# Interface mutations in a minibinder against a Rhodobacterales DUF2218 protein

The starting design was a helical minibinder of 94 residues, modelled against a DUF2218 domain-containing protein from Rhodobacterales. It rested on the target mainly through its second and fifth helices.

Target sequence: MQGQFRSTGRFSTPNAQKYMVQLCKHFGHKVPAEVEGDAGQVTFGMGLAQMQSDDQALTVVLSGDSGEAVASLQEVIDSHLQRFAFREEFSGMDWSVVAA

Starting design: GMSEKELRELLKEFAKKLNHVEAALARQLGVLAKENGASKKEAEEAINEVIDLVRKGELTEKNVEEVKKKHSAFRSLDPKKVIRAYKELEELHS

Predicted complex (target, then binder):
Amino acid sequence: MQGQFRSTGRFSTPNAQKYMVQLCKHFGHKVPAEVEGDAGQVTFGMGLAQMQSDDQALTVVLSGDSGEAVASLQEVIDSHLQRFAFREEFSGMDWSVVAA
Amino acid sequence: GMSEKELRELLKEFAKKLNHVEAALARQLGVLAKENGASKKEAEEAINEVIDLVRKGELTEKNVEEVKKKHSAFRSLDPKKVIRAYKELEELHS
Repeated sequence: MQGQFRSTGRFSTPNAQKYMVQLCKHFGHKVPAEVEGDAGQVTFGMGLAQMQSDDQALTVVLSGDSGEAVASLQEVIDSHLQRFAFREEFSGMDWSVVAA
Repeated sequence: GMSEKELRELLKEFAKKLNHVEAALARQLGVLAKENGASKKEAEEAINEVIDLVRKGELTEKNVEEVKKKHSAFRSLDPKKVIRAYKELEELHS
């Protein structure tokens, strides 16, 4: 997935790997997803999510062939983290501006 | 056209009243409208028409094409891609 449009999001949490695994497992029922160590990847029809976790944060890099596709994926990630990270009162990742 | 700050404000307001599938579609359409030079008001009007189609169960290529013709905000919109995106977004949130 070599889309030219990108956005990077960060969610500061000590539970980053747990959420990364939850995201990859959830989406893996529907689209290709994989986890290796602290890295994860989900291949959506409209773009790619590449994830990295450490003890301080979850970072998600979205890429796609259009800015609008990447923007939709920002909402897809945010909506699922809102459910998984309810106890932390998650209100959205700190997404960079979608840009090529 | 609208600024990045205005786009964020618009999408935040939509998120308050839309379900997750609708909000994801609205976010896609908002970025497209900004790329086409739309004002915040022009984008809001155009997006609301598409959301109305979704809520009526009338989101078809033909109906999206009619909305595109009415709104310069959507001059680069591809109705087939809108339908495909909506179906994928529904699948991802099921």

Binder helix 2 lay along the target helix running from Gly67 to Gln82, presenting His20, Ala23, Ala24, Arg27, Gln28 and Val31 to a surface that included the acidic Glu68 and Glu75. Near the binder's C-terminus, Glu88, Leu89, Glu91, Leu92 and His93 of helix 5 covered an adjoining patch. This was formed by target Phe27, Lys30, Phe44, Gly45 and Met46, together with Val76, Ser79 and His80.

All structures were computed, as was every verdict on whether a mutation strengthened binding, weakened it or left it alone; nothing was measured. Each round made one mutation in the baseline, meaning the best design up to that point, and was compared with it.

1. Leu92 to Val, in binder helix 5, was predicted to be severely damaging. The leucine had nestled against target Phe27, Phe44 and Val76, while its backbone formed hydrogen bonds with target Lys30 and His80. The valine variant could not be placed reliably on the target, so its contacts were unknown. Valine is shorter and branches next to the backbone, which probably suited both the hydrophobic patch and the binder helix less well.

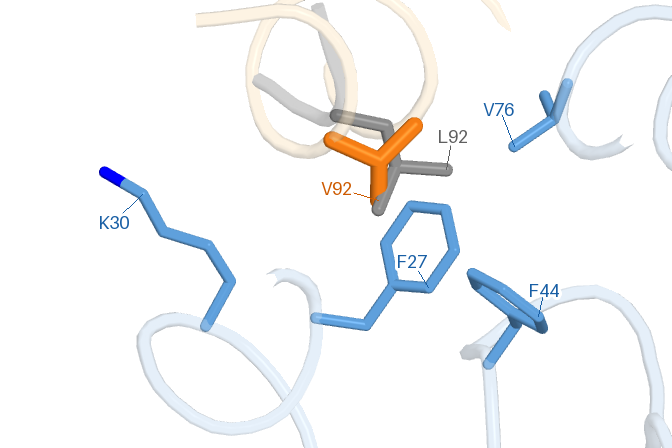
Leu92 to Val, with the old side chain in gray, the new one in orange, and target Phe27, Lys30, Phe44 and Val76 in blue. In every panel, a dashed line is a polar contact in that particular model; the description keeps to bonds found in a majority of the models.

2. Glu91 to Asp, also in helix 5, came out about level in the prediction and was not kept. The glutamate had hydrogen-bonded to target Lys30 through its backbone, whereas the aspartate only grazed that lysine. The mutation shortened the side chain and preserved its charge, so the reach of the acid seemed to matter little.

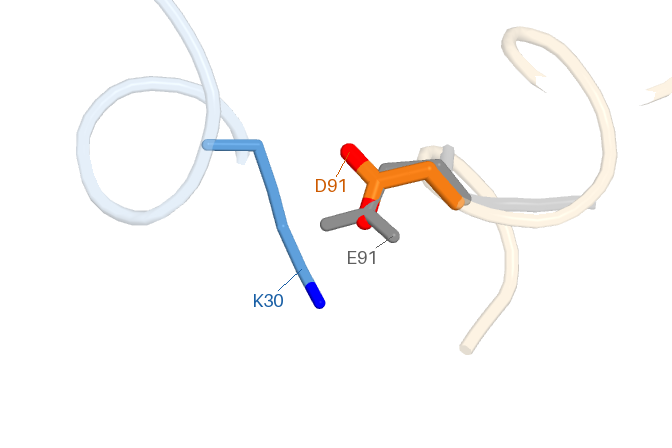
Glu91 to Asp, shown with target Lys30.

3. Leu92 to His fell far behind the baseline in the prediction. Where leucine had sat among target Phe27, Phe44 and Val76, histidine gave no dependable model of the complex. A flat, polar ring was plausibly a poor substitute for an aliphatic side chain in such nonpolar surroundings, which offer little to satisfy its nitrogens.

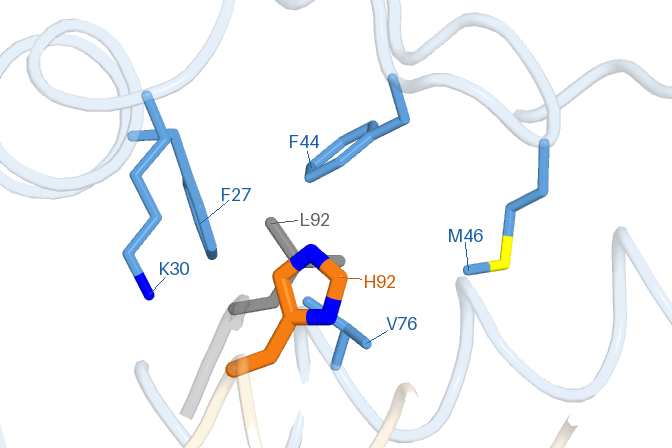
Leu92 to His, with target Phe27, Lys30, Phe44, Met46 and Val76.

4. Glu88 to Met, in helix 5, was predicted to be tolerated, and the starting design remained the baseline. The glutamate had lain against target Gly45 and Met46 and hydrogen-bonded to their backbone. Methionine still touched both loop residues but gave up those bonds, and the backbone bond from binder Glu91 to target Lys30 also disappeared. Nonpolar contact with the loop may have offset these losses.

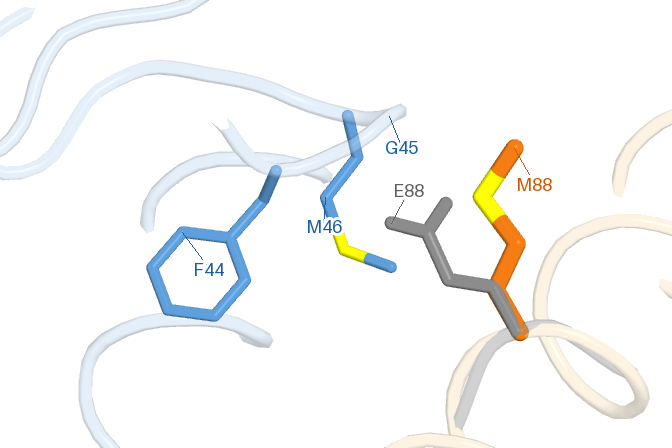
Glu88 to Met, beside target Phe44, Gly45 and Met46.

5. Glu91 to Ile was predicted to be advantageous and became the baseline. Isoleucine retained the backbone hydrogen bond to target Lys30 and added close contact with that residue. A lysine has a long hydrocarbon stem beneath its charged tip, and a nonpolar neighbour may have made better use of it than either acid had. The predicted gain came despite the loss of a hydrogen bond between binder Gln28 and target Ser72.

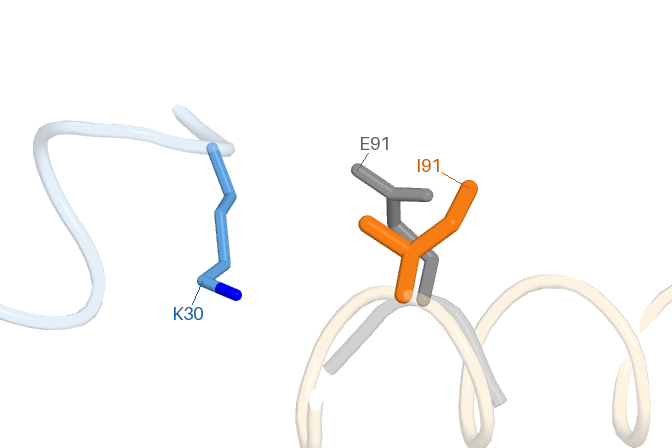
Glu91 to Ile, shown with target Lys30.

6. Ala15 to Lys, in binder helix 1, came out ahead in the prediction and was carried forward with Ile91. The alanine had made no consistent contact with the target. Lysine reached target Glu75, lay against it and formed a salt bridge, so the benefit most likely came from bringing a positive charge to this acidic stretch of helix. Elsewhere, binder Ile91 lost its backbone hydrogen bond to target Lys30.

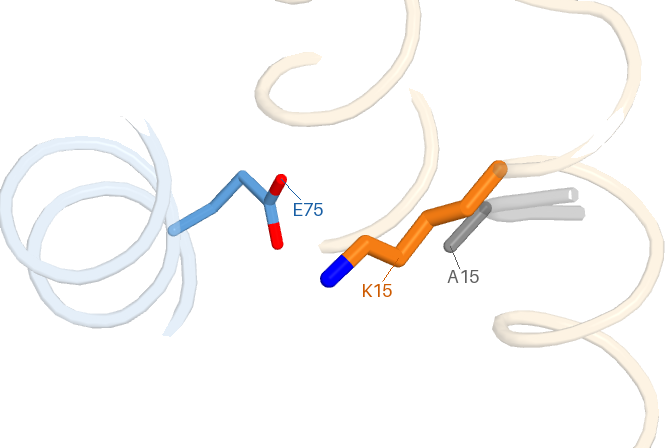
Ala15 to Lys, shown with target Glu75.

7. Leu92 to Val, repeated on the new baseline, had a strongly negative predicted effect. This time the complex could be modelled. Valine still touched target Phe27, Phe44 and Val76 and kept the backbone hydrogen bond to target His80, but lacked the one that leucine made to target His26 in this baseline. So similar a set of contacts only partly explained so large a drop. The shorter side chain may have met the same neighbours while filling the space between them less completely.

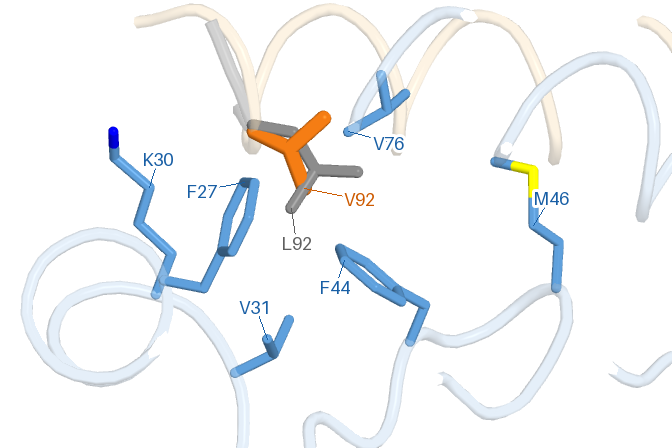
Leu92 to Val, with target Phe27, Lys30, Val31, Phe44, Met46 and Val76.

8. Glu88 to Met, now in a binder carrying Lys15 and Ile91, was expected to hurt badly. In this baseline the glutamate touched target Phe44 as well as Gly45 and Met46, and hydrogen-bonded to the backbone of the latter two. Methionine kept only the contact with Met46. Losing the hydrogen bonds had been tolerated in round 4, so the added loss of contact with Phe44 and Gly45 may have made the difference. The same mutation could evidently fare differently in closely related designs.

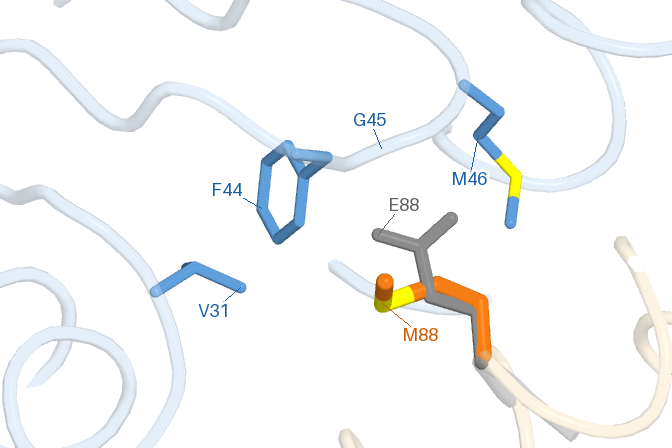
Glu88 to Met, beside target Val31, Phe44, Gly45 and Met46.

9. Lys15 to Glu came out far behind in the prediction. The salt bridge to target Glu75 gave way to a close approach between negative charges, which presumably repelled each other. Together with round 6, this pointed to charge as the deciding property at binder position 15.

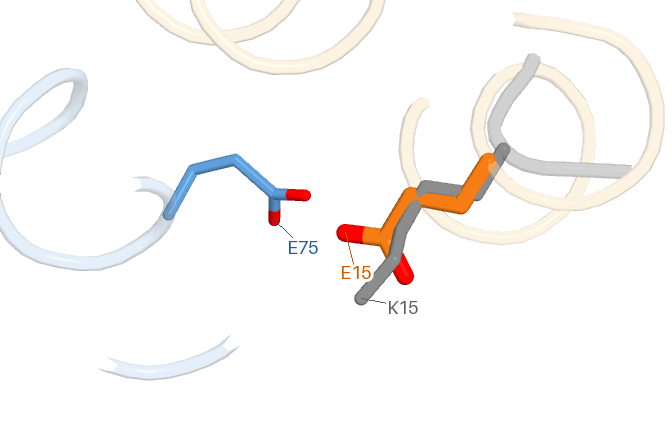
Lys15 to Glu, shown with target Glu75.

10. Ala24 to Lys, in binder helix 2, was predicted to be highly damaging. The alanine had sat directly against target Glu75, and no trustworthy bound arrangement emerged for the lysine variant. A positive charge near that glutamate had been favored at binder position 15, but here the helices probably lay too close together to admit a long side chain.

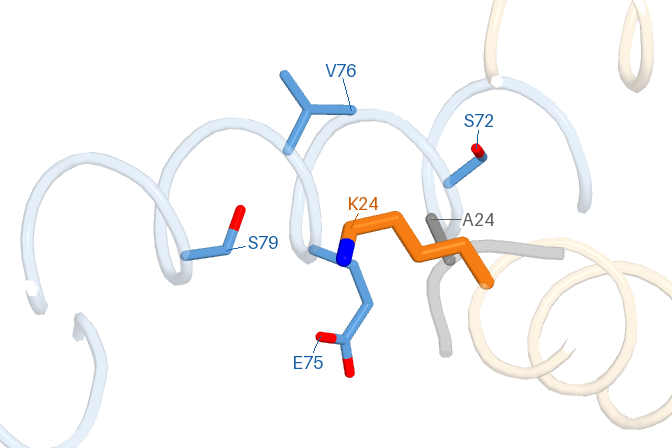
Ala24 to Lys, with target Ser72, Glu75, Val76 and Ser79.

11. For Leu89 to Pro, in helix 5, the predicted effect was large and negative. The leucine had leaned on target Met46, while the proline variant's position on the target was uncertain. Proline lacks the backbone NH needed for helical hydrogen bonding. Besides removing a hydrophobic contact, it may therefore have distorted the segment carrying binder Glu88 and Leu92.

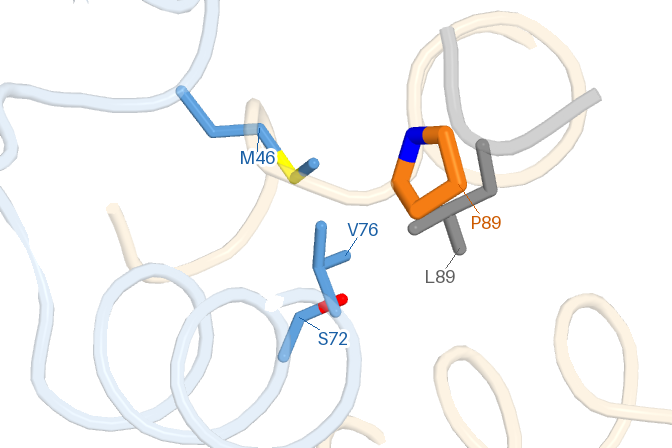
Leu89 to Pro, with the variant overlaid on the earlier design's pose and target Met46, Ser72 and Val76 drawn.

12. Arg27 to Trp, in helix 2, was expected to hurt binding severely. The arginine had formed salt bridges with target Glu75 and Asp78, hydrogen-bonded to Gln74 and rested against Ala71 and Glu75. Tryptophan retained only the Ala71 contact. Its bulky, neutral ring apparently could not replace a flexible, positively charged side chain on this polar part of the target.

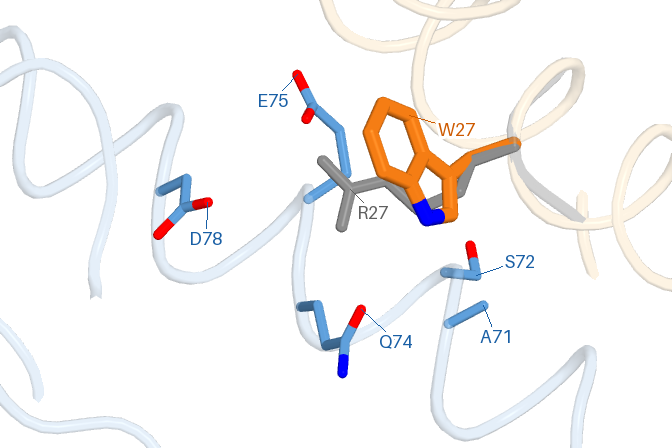
Arg27 to Trp, with target Ala71, Ser72, Gln74, Glu75 and Asp78.

13. Leu92 to Ala trailed the baseline by a wide margin in the prediction. The variant yielded no convincing complex, so the reason could only be inferred. A methyl group would have left empty much of the space that leucine occupied among target Phe27, Phe44 and Val76. With the valine and histidine results, this suggested that the site needed both bulk and nonpolar character.

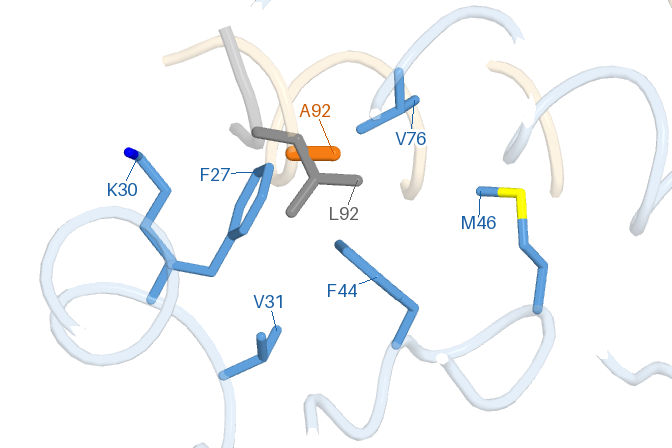
Leu92 to Ala, with target Phe27, Lys30, Val31, Phe44, Met46 and Val76.

14. Gln28 to Phe, in helix 2, was expected to help greatly, and it joined Lys15 and Ile91 in the baseline. The glutamine had touched target Glu68 and Ser72, having lost its hydrogen bond to the serine in round 5. Phenylalanine kept both contacts and extended to target Ala69. Contacts also returned between binder Val31 and target Gly67, and between binder Glu4 and target Val97. The broad ring probably covered the small alanine and serine side chains more fully, and may have helped seat the rest of the binder.

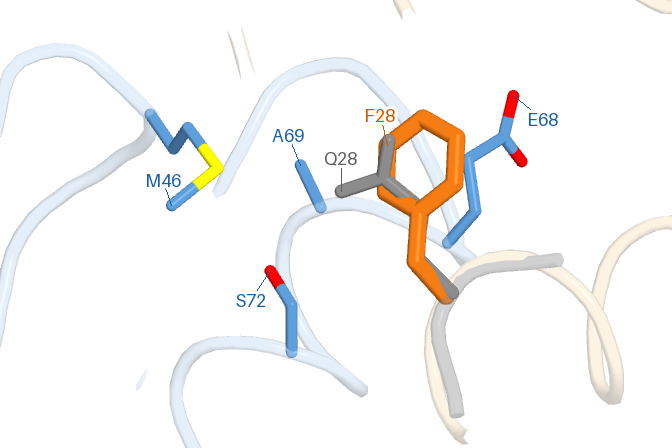
Gln28 to Phe, with target Met46, Glu68, Ala69 and Ser72.

15. His93 to Phe, at the end of helix 5, was predicted to be neutral and was not adopted. The histidine had lain against target Val76 and His80 and hydrogen-bonded to Ser79. Phenylalanine touched the same residues without the hydrogen bond. Either that bond contributed little, or the larger nonpolar ring made up for it.

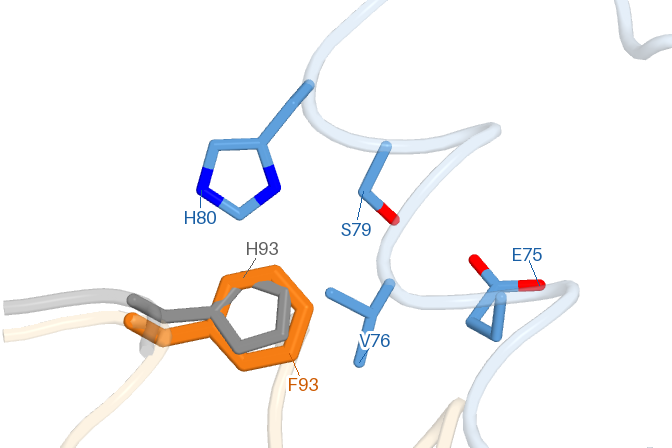
His93 to Phe, with target Glu75, Val76, Ser79 and His80.

16. Glu88 to Val came out behind in the prediction. Valine reached only target Met46, giving up the glutamate's contacts with Phe44 and Gly45 and its hydrogen bonds to the loop backbone. Binder Leu89 also lost touch with Met46. As in round 8, poorer coverage of this part of the target was the likely cost.

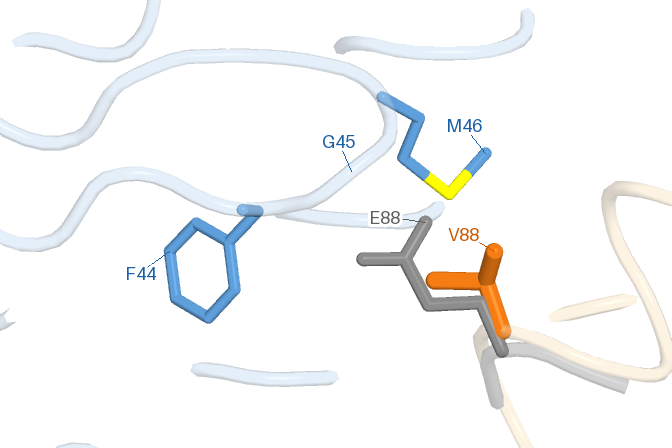
Glu88 to Val, beside target Phe44, Gly45 and Met46.

17. Glu58 to Lys, in a binder loop, made no appreciable difference to predicted binding, and the baseline stood. Neither side chain had any lasting contact with the target. The reversal of charge probably lay too far from the interface to matter, unlike the reversal at binder position 15.

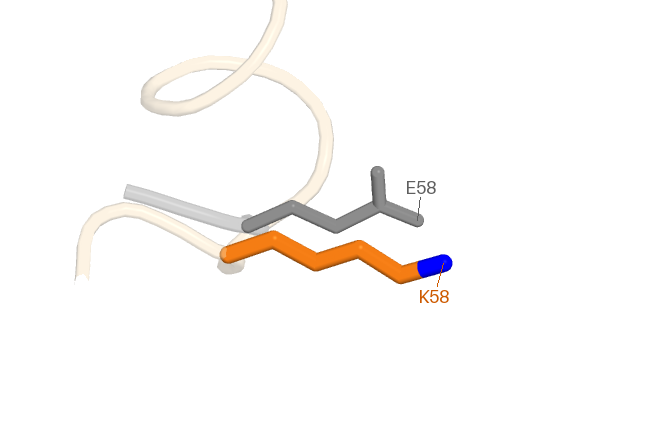
Glu58 to Lys, with no target residue near enough to be drawn.

The best design overall was the baseline set in round 14, which combined Ala15 to Lys, Gln28 to Phe and Glu91 to Ile. It came out far ahead of the starting design in the prediction, and its interface was modelled with confidence.

Final design: GMSEKELRELLKEFKKKLNHVEAALARFLGVLAKENGASKKEAEEAINEVIDLVRKGELTEKNVEEVKKKHSAFRSLDPKKVIRAYKELEILHS

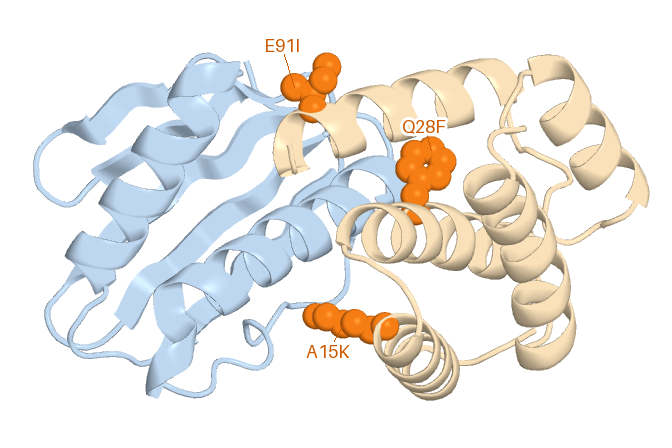
The whole final complex, with the target in pale blue, the binder in pale orange and the side chains that differ from the start as orange spheres.

Overall, the predictions favored a binder that matched two kinds of target surface. Along the acidic target helix they favored long, positively charged side chains, with binder Lys15 pairing with Glu75 and binder Arg27 with Glu75 and Asp78. They also preferred a small residue at binder position 24, where the helices met closely, and an aromatic ring at position 28, over target Glu68, Ala69 and Ser72.

On the hydrophobic patch of target Phe27, Phe44 and Val76, the predictions favored leucine at binder position 92 by a wide margin over every replacement tried. Around it, they supported leucine at 89 against target Met46 and nonpolar isoleucine at 91 against target Lys30. Glutamate was the most dependable choice at 88, where it both covered the target's Gly45 and Met46 and bonded to their backbone. Position 93 accepted histidine or phenylalanine, and position 58 either charge.

The predictions argued against an acid at binder position 15, a long lysine at 24, a neutral aromatic in place of Arg27 and a proline at 89. They also disfavored any side chain that drew back from the target loop at 88, and anything smaller or more polar than leucine at 92.